Target, a GIY-YIG nuclease family protein from Streptomyces (possibly a single domain of it): MKPRHFPARPFNRDADWPTWLTDEEKQYGHSGMYRFYDSERSLLYTGISNSMQVRWMNHRCTAKWWRQASFVAVSYFPDGCGVRADMAEKASIAHERPPFNINHKDPGRAVAEGLLPFLPPPAQFAD

Starting binder, a helical minibinder of 65 residues: QSKFEEVLEIIKESFEENPEKGINLIKELVNPDILASFIGSLKLAKKYVKELKKLLKEYEKRASQ

Predicted structure:
Amino acid sequence: MKPRHFPARPFNRDADWPTWLTDEEKQYGHSGMYRFYDSERSLLYTGISNSMQVRWMNHRCTAKWWRQASFVAVSYFPDGCGVRADMAEKASIAHERPPFNINHKDPGRAVAEGLLPFLPPPAQFAD
Amino acid sequence: QSKFEEVLEIIKESFEENPEKGINLIKELVNPDILASFIGSLKLAKKYVKELKKLLKEYEKRASQ
Repeated sequence: MKPRHFPARPFNRDADWPTWLTDEEKQYGHSGMYRFYDSERSLLYTGISNSMQVRWMNHRCTAKWWRQASFVAVSYFPDGCGVRADMAEKASIAHERPPFNINHKDPGRAVAEGLLPFLPPPAQFAD
Repeated sequence: QSKFEEVLEIIKESFEENPEKGINLIKELVNPDILASFIGSLKLAKKYVKELKKLLKEYEKRASQ
């Protein structure tokens, strides 16, 4: 099952689940890769989770970048976050270099050419 | 389905999309540290790299035809 990629959209960090998702996105489940952006549309953090509700709530409590989060782009993985989602996350981090993904061991350039079909597209911001 | 089987499916899909991209993916994954980062075990990665090297030769042959 192919991932479903959404463009970056406004994110209300002062809300809570499920308001953090749009009505359309709620239909795709809770497993996905996500990118958070600041108000200047600069990438902050990229992650994956089989339970984005739980993971985003943990980010709210612990992540230094959360207070800057103003946009989010989610790519849903209908079959859950397996190797494909893991490759997408690693490809995205290696190519996009989000500053708050510290301690992430870069697996090298495995992803630039061979994983590009599975790489979520660069964020396009819905205006 | 095992994590290595998922890797094999991804390689096949990448090759069918674009043979050059699929071959480049295999070339990266024959590094056991890189493969281990996806399948969760360096011991298994060292074992499976042997299979990936054989598969790389097969895909390179198919792409050169």

The site spans two helical stretches of the target. One follows the loop residue G82 and mixes nonpolar V83 and M87 with charged R84, D86 and K90. The other runs from A110 to F118 and is mostly nonpolar.

On helix 1 of the starting binder, K3, E6 and I10 gather around target V83, and E13 forms a salt bridge with target R84. Binder E17 and, on helix 2, K21 meet target P117. Farther along helix 2, E28 rests against target A110 and L29 against target M87. Helix 3 places F38 against target D86, M87 and K90.

Every structure here is a computed model of binder and target, and every outcome is a prediction drawn from those models, with nothing measured. Each candidate is made from, and compared with, the best design so far, called the reference.

## Candidate 1: I10E and E28Q

Together, I10E and E28Q are predicted to weaken binding sharply. In the reference, binder I10 sits among target V83, R84, M87 and F118, while binder E28 lies against target A110. The candidate cannot be placed reliably on the target. Burying a carboxylate in the largely nonpolar surroundings of position 10 is a plausible cause, though the two changes are not separated.

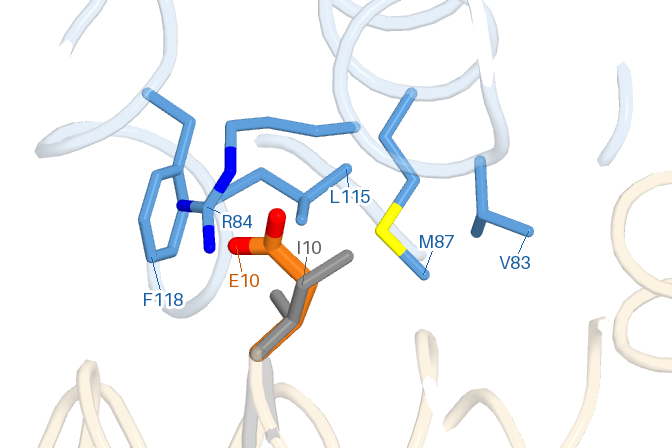
I10E overlaid on the reference pose, with the old side chain in gray, the new one in orange and target V83, R84, M87, L115 and F118 in blue. Here and below, any dashes link polar atoms that lie close in one sampled model; the text goes by what most predictions agree on, which may be fewer bonds.

## Candidate 2: E6L and E17I

The variant with E6L and E17I is expected to lose much of its affinity. Binder E6 leans on target V83 and hydrogen bonds to its backbone, and binder E17 contacts target P117. No dependable binding mode remains after the changes. Leucine's side chain cannot make that hydrogen bond, which may matter, but E17I could also contribute.

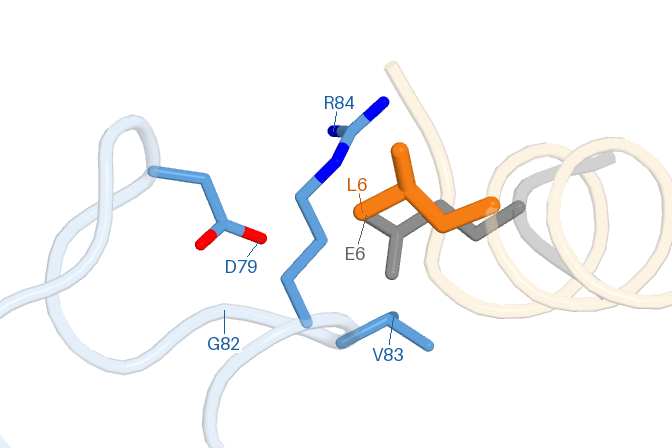
E6L beside target D79, G82, V83 and R84.

## Candidate 3: K21S and F38L

Consider K21S with F38L, which greatly worsens modelled binding. Binder K21 normally reaches target P117, and binder F38 lies across target D86, M87 and K90. Both replacements are smaller, and the model finds no convincing placement for the candidate. Lost packing at either position could be responsible.

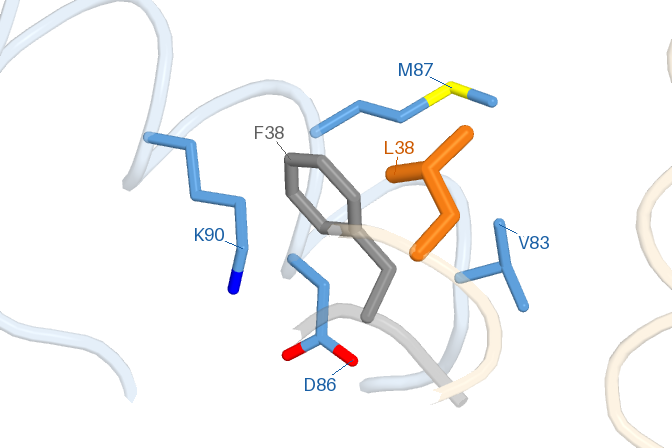
F38L with target V83, D86, M87 and K90.

## Candidate 4: F38L

I'd call F38L alone a heavy loss for predicted binding. With binder K21 intact, the complex is still unresolved, so this change suffices for a large drop. The broad phenyl ring probably covers target M87 and the aliphatic parts of D86 and K90 in a way that leucine, although also hydrophobic, cannot.

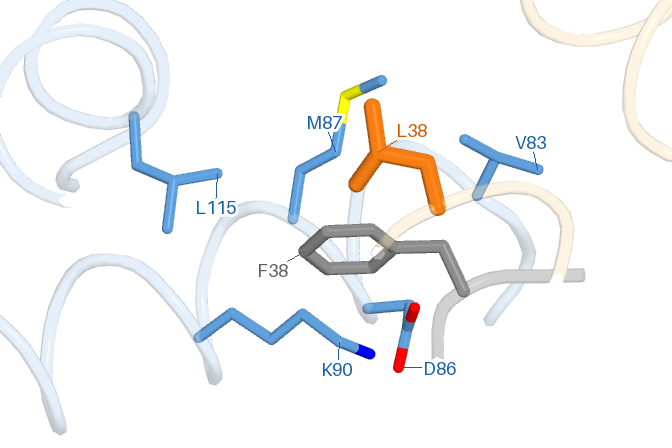
F38L among target V83, D86, M87, K90 and L115.

## Candidate 5: I34Y and F38L

With I34Y and F38L on the binder, computed affinity decreases relative to the reference. Binder I34, one turn from F38 on helix 3, only grazes target P107. The drop is milder than with F38L alone, so tyrosine may make up for some of the missing bulk. The candidate's position is too uncertain to show how.

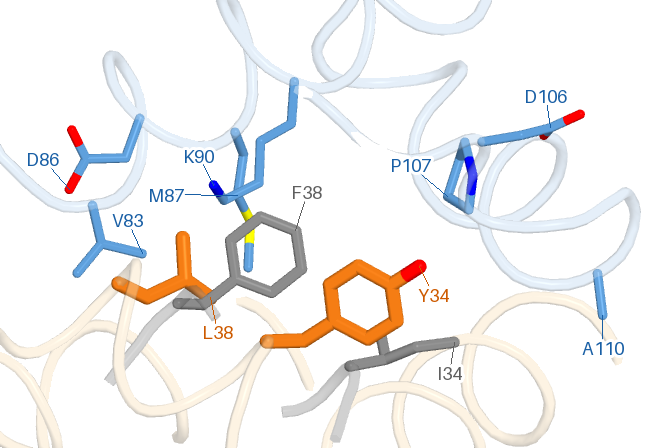
I34Y and F38L near target M87, K90, D106, P107 and A110.

## Candidate 6: I10V and K21A

The pair I10V and K21A is evaluated for binding, and the prediction is unfavorable. Valine trims a carbon from the side chain that fits among target V83, R84, M87 and F118, and alanine removes most of the one reaching target P117. No trustworthy pose emerges. Both changes plausibly thin the interface, and neither can be singled out.

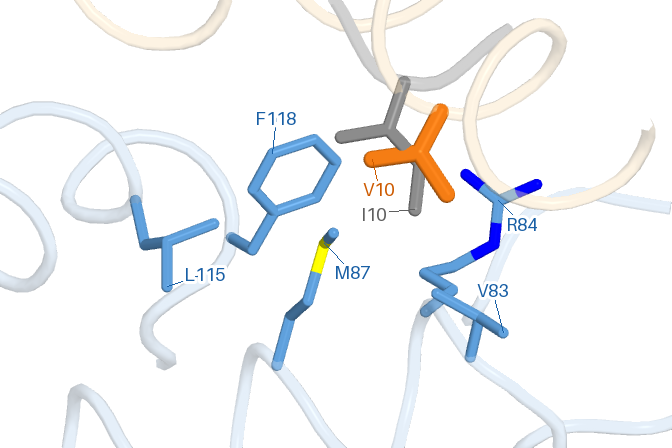
I10V among target V83, R84, M87, L115 and F118.

## Candidate 7: V7S

V7S weakens predicted binding. Binder V7 makes only glancing contact with target V83 and M87, yet the serine variant has no well-defined place on the target. Such light contacts hardly explain the result. Valine may help keep water away from the nonpolar patch, or support the binder's own helix packing.

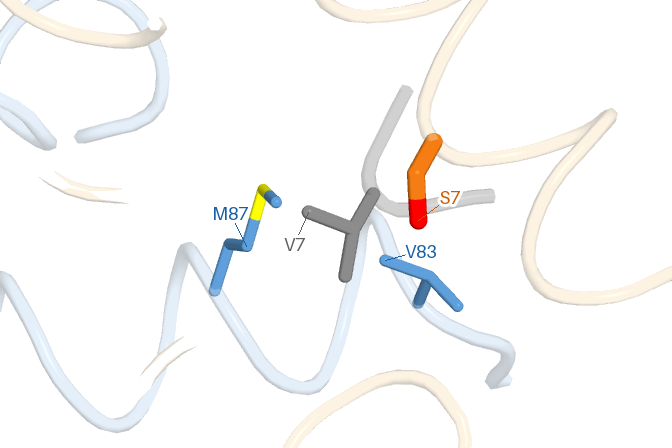
V7S next to target V83 and M87.

## Candidate 8: I34L

The I34L variant is expected to gain a great deal of affinity. The residue itself stays peripheral, brushing target K90 where isoleucine brushes target P107, but the binder shifts as a whole. Binder L25 now presses against target M87. Binder E28 leaves target A110 for A112 and hydrogen bonds to the backbone of target E113.

The benefit therefore seems indirect: moving the side-chain branch away from the backbone may let the helices settle so that helix 2 fits the site better. I34L is carried forward in the new reference.

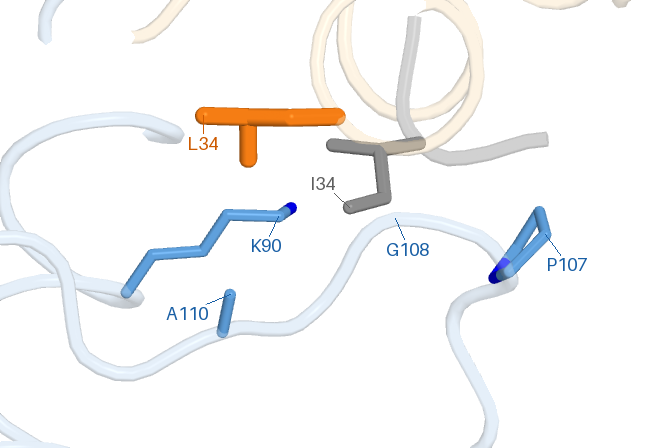
I34L with target K90, P107, G108 and A110.

## Candidate 9: V7T

Consider V7T, which is predicted to make binding much worse. In the shifted reference, binder V7 sits firmly against target V83, whereas threonine scarcely reaches it. Binder L25 also loses target M87, and binder E28 slips from target A112 and E113 back to A110. Threonine has nearly the shape of valine, so this result, like V7S, suggests that a hydroxyl is poorly tolerated here.

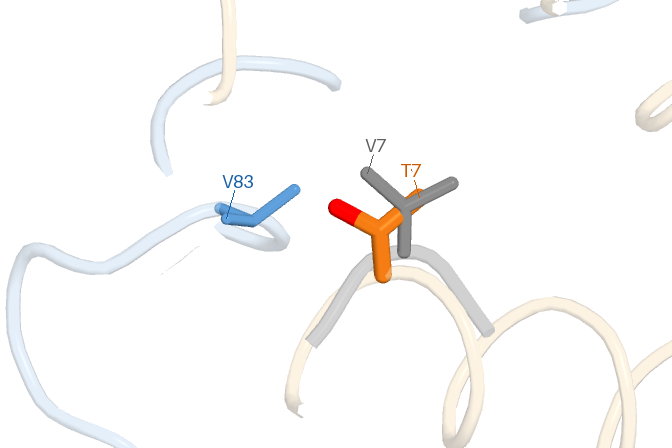
V7T beside target V83.

## Candidate 10: L25S and D33V

I'd call L25S with D33V a major setback for modelled binding. Binder L25 contacts target M87 and F118 in the reference. The candidate docks differently, with S25 against target V83 and hydrogen bonded to its backbone. Binder position 33 has no lasting target contact in either design. The new hydrogen bond appears a poor trade for the leucine's nonpolar packing, although D33V could act through the fold.

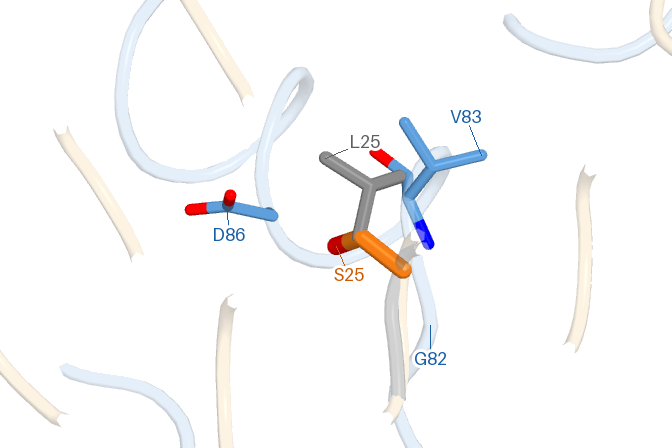
L25S near target G82, V83 and D86, with the reference binder overlaid on the candidate's pose.

## Candidate 11: K3I and N24R

With K3I and N24R on the binder, predicted affinity falls far below the reference. Binder K3 lies along target V83, and binder N24 just skims target G114. The candidate yields no reliable complex. A β-branched residue may suit the start of helix 1 poorly, or arginine may crowd the target helix, but the contacts do not settle the cause.

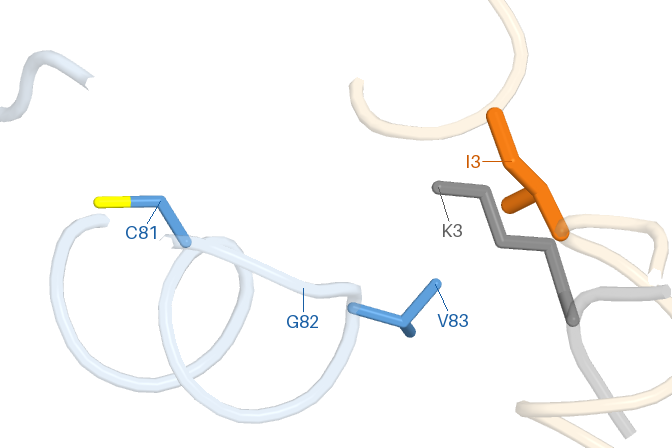
K3I beside target C81, G82 and V83.

## Candidate 12: S37D

S37D is assessed for its effect on binding, and the computed call is strongly unfavorable. Binder S37 has faint contact with target D86 and K90, and the aspartate variant cannot be positioned with confidence. Although an acid could in principle pair with K90, repulsion from D86 or the cost of stripping water from the charge may dominate.

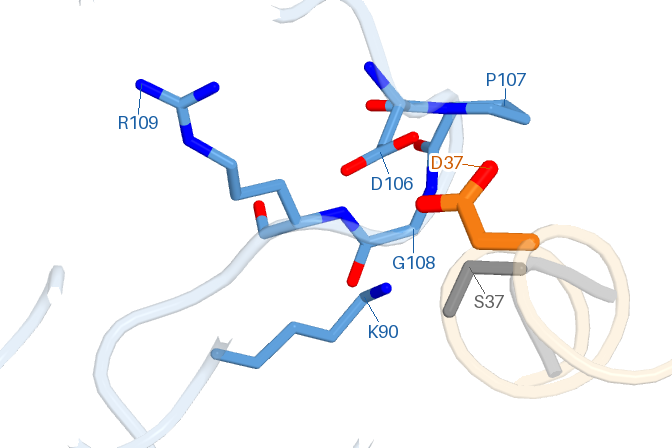
S37D overlaid on the reference pose, near target K90, D106, P107, G108 and R109.

## Candidate 13: E13H and L25R

E13H and L25R together severely weaken predicted binding. The first removes the acid that pairs with target R84. The second puts a long, charged side chain where leucine meets target M87 and F118. The model settles on no clear arrangement, and either change could account for that.

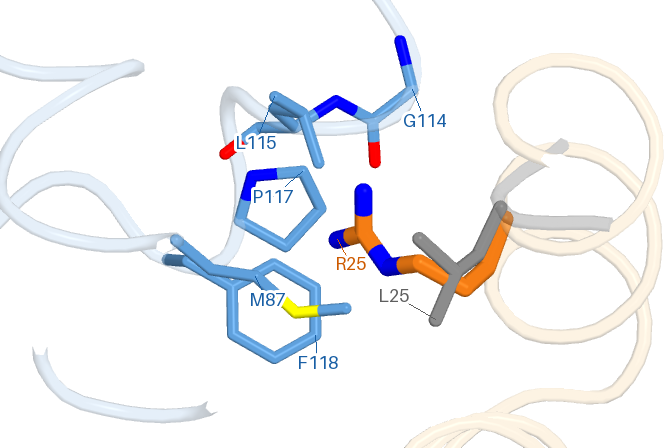
L25R overlaid on the reference pose, with target M87, G114, L115, P117 and F118.

## Candidate 14: K21G and D33L

The variant with K21G and D33L is predicted to lose substantial affinity. The binder takes a different pose, in which G21 lightly meets target C61 and T62 instead of P117. Binder position 33 again makes no consistent target contact. Glycine removes a contacting side chain and may loosen helix 2, though a structural cost of replacing D33 is also possible.

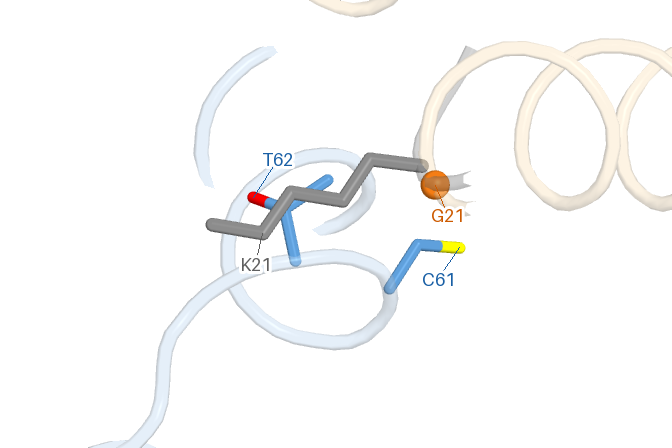
K21G near target C61 and T62, with the reference binder overlaid on the candidate's pose.

## Candidate 15: K21Y and E28M

Consider K21Y with E28M, which greatly improves computed binding. Binder Y21 keeps the contact with target P117, now with an aromatic ring, a common partner for proline. In the reference, binder E28 touches target A112 and G114 and hydrogen bonds to the backbone of E113 and G114. M28 gives up those bonds and nestles among target A110, V111, G114 and L115. Binder N24 also gains contact with target E113.

This mostly nonpolar stretch plausibly suits a flexible hydrophobic side chain better than a carboxylate, but the gain belongs to the pair. Both changes join I34L in the reference.

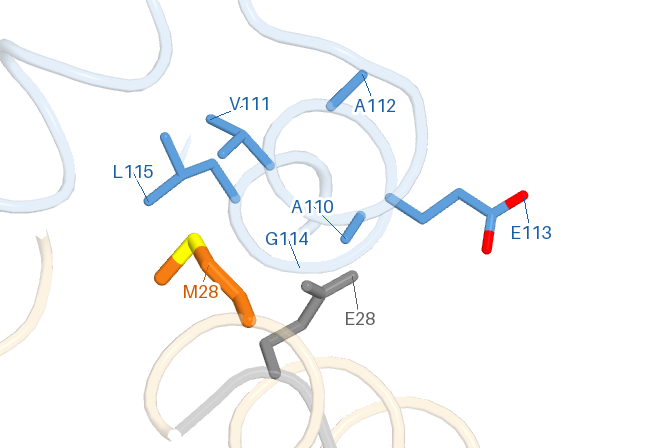
E28M along target A110, V111, A112, E113, G114 and L115.

## Candidate 16: K3L and V7W

I'd call K3L with V7W a large loss for predicted binding. Binder K3 now only skirts target G82 and V83, while binder V7 remains snug against V83. The candidate has no credible docking. Tryptophan is nonpolar but may be too big for the space valine fills, and the share due to K3L is unknown.

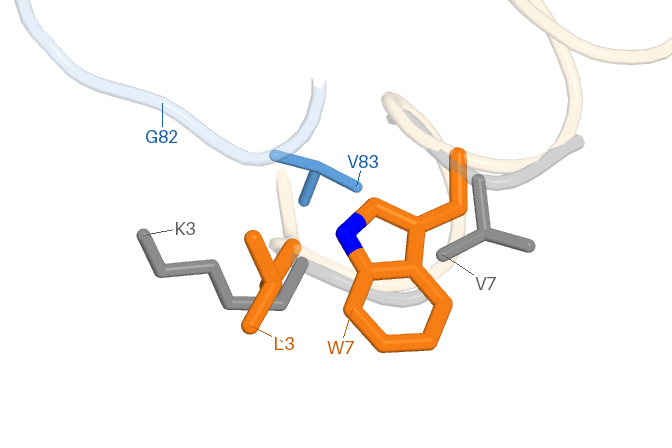
K3L and V7W overlaid on the reference pose, beside target G82 and V83.

## Candidate 17: L25K and F38H

With L25K and F38H on the binder, modelled affinity drops steeply from the reference. Binder L25 covers target M87 and F118, and binder F38 covers target V83, D86, M87 and K90. The candidate's placement is unresolved. Both changes bring polar groups to the surface around M87, which probably undermines its hydrophobic packing even though histidine retains a ring.

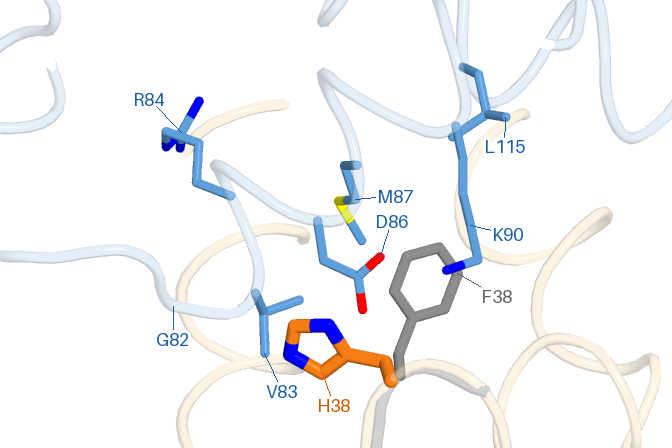
F38H overlaid on the reference pose, among target V83, D86, M87, K90 and L115.

## Candidate 18: V7K

V7K is evaluated against the target, and the binding prediction is very unfavorable. Lysine replaces the compact side chain resting on target V83, and no reliable pose is found. With serine and threonine also faring poorly, the simplest reading is that binder position 7 needs a nonpolar side chain, probably close to valine in size.

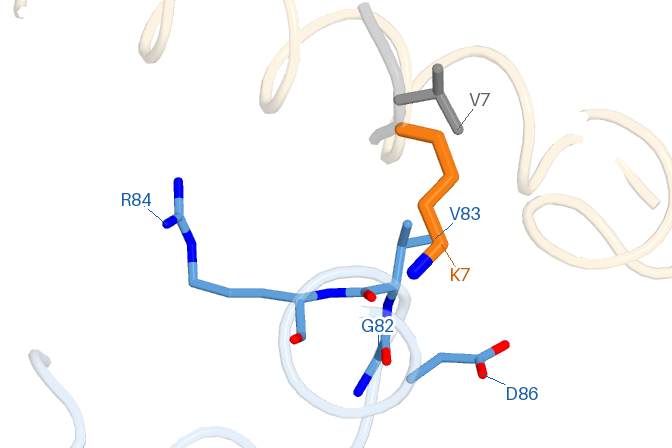
V7K overlaid on the reference pose, near target G82, V83, R84 and D86.

## Candidate 19: K3R and E13F

K3R with E13F is predicted to weaken binding greatly. Binder R3 lies closer against target V83 than lysine does and forms a salt bridge with target D86, while binder L34 picks up target V111. However, binder F13 loses the salt bridge to target R84 and finds no stable partner. Binder N24 also lets go of target E113, and binder M28 of target A110. The new contacts apparently fail to repay these losses, though neither change is tested alone.

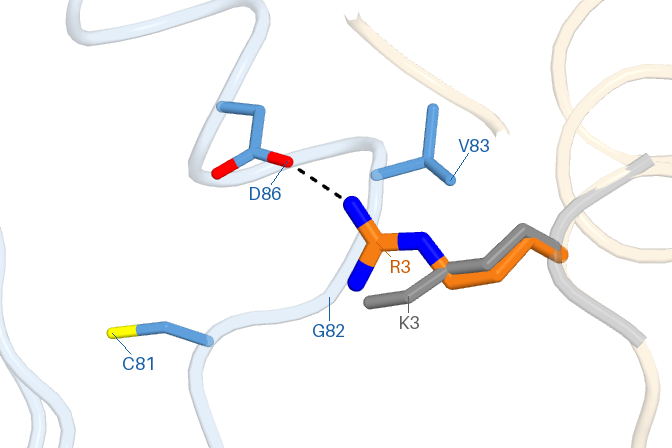
K3R with target C81, G82, V83 and D86.

## The resulting design

The best design is candidate 15, which carries K21Y, E28M and I34L. Its predicted binding is far better than that of the starting binder, and its interface is modelled with confidence.

Final binder: QSKFEEVLEIIKESFEENPEYGINLIKMLVNPDLLASFIGSLKLAKKYVKELKKLLKEYEKRASQ

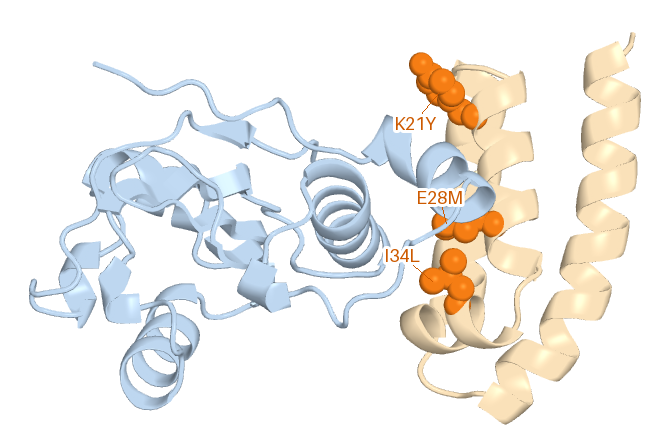
The whole final complex, with the target in pale blue, the binder in pale orange and the side chains from K21Y, E28M and I34L as orange spheres.

## What this target wants

The predictions favor a hydrophobic center over target V83, M87 and F118, supplied by binder V7, I10, L25 and F38. Single changes give the firmest support for nonpolar valine at 7 and for phenylalanine over leucine at 38. The case for full-sized aliphatic side chains at 10 and 25 rests on contacts and paired changes.

Along target A110 to P117, the models favor methionine at binder position 28 together with tyrosine at 21, with binder N24 against target E113. Leucine is preferred to isoleucine at binder position 34, apparently for how it seats the binder. At the rim, the best design keeps two acids: binder E6, hydrogen bonded to the backbone of target V83, and binder E13, paired with target R84.

The predictions argue against polar or charged side chains in the hydrophobic center, against shrinking its residues, and against aspartate at binder position 37. Less certainly, they also disfavor a bulky ring at binder position 7 and the loss of either rim acid. Lightly contacting binder positions such as 34 and 37 deserve care, since a single change there can move predicted binding a long way.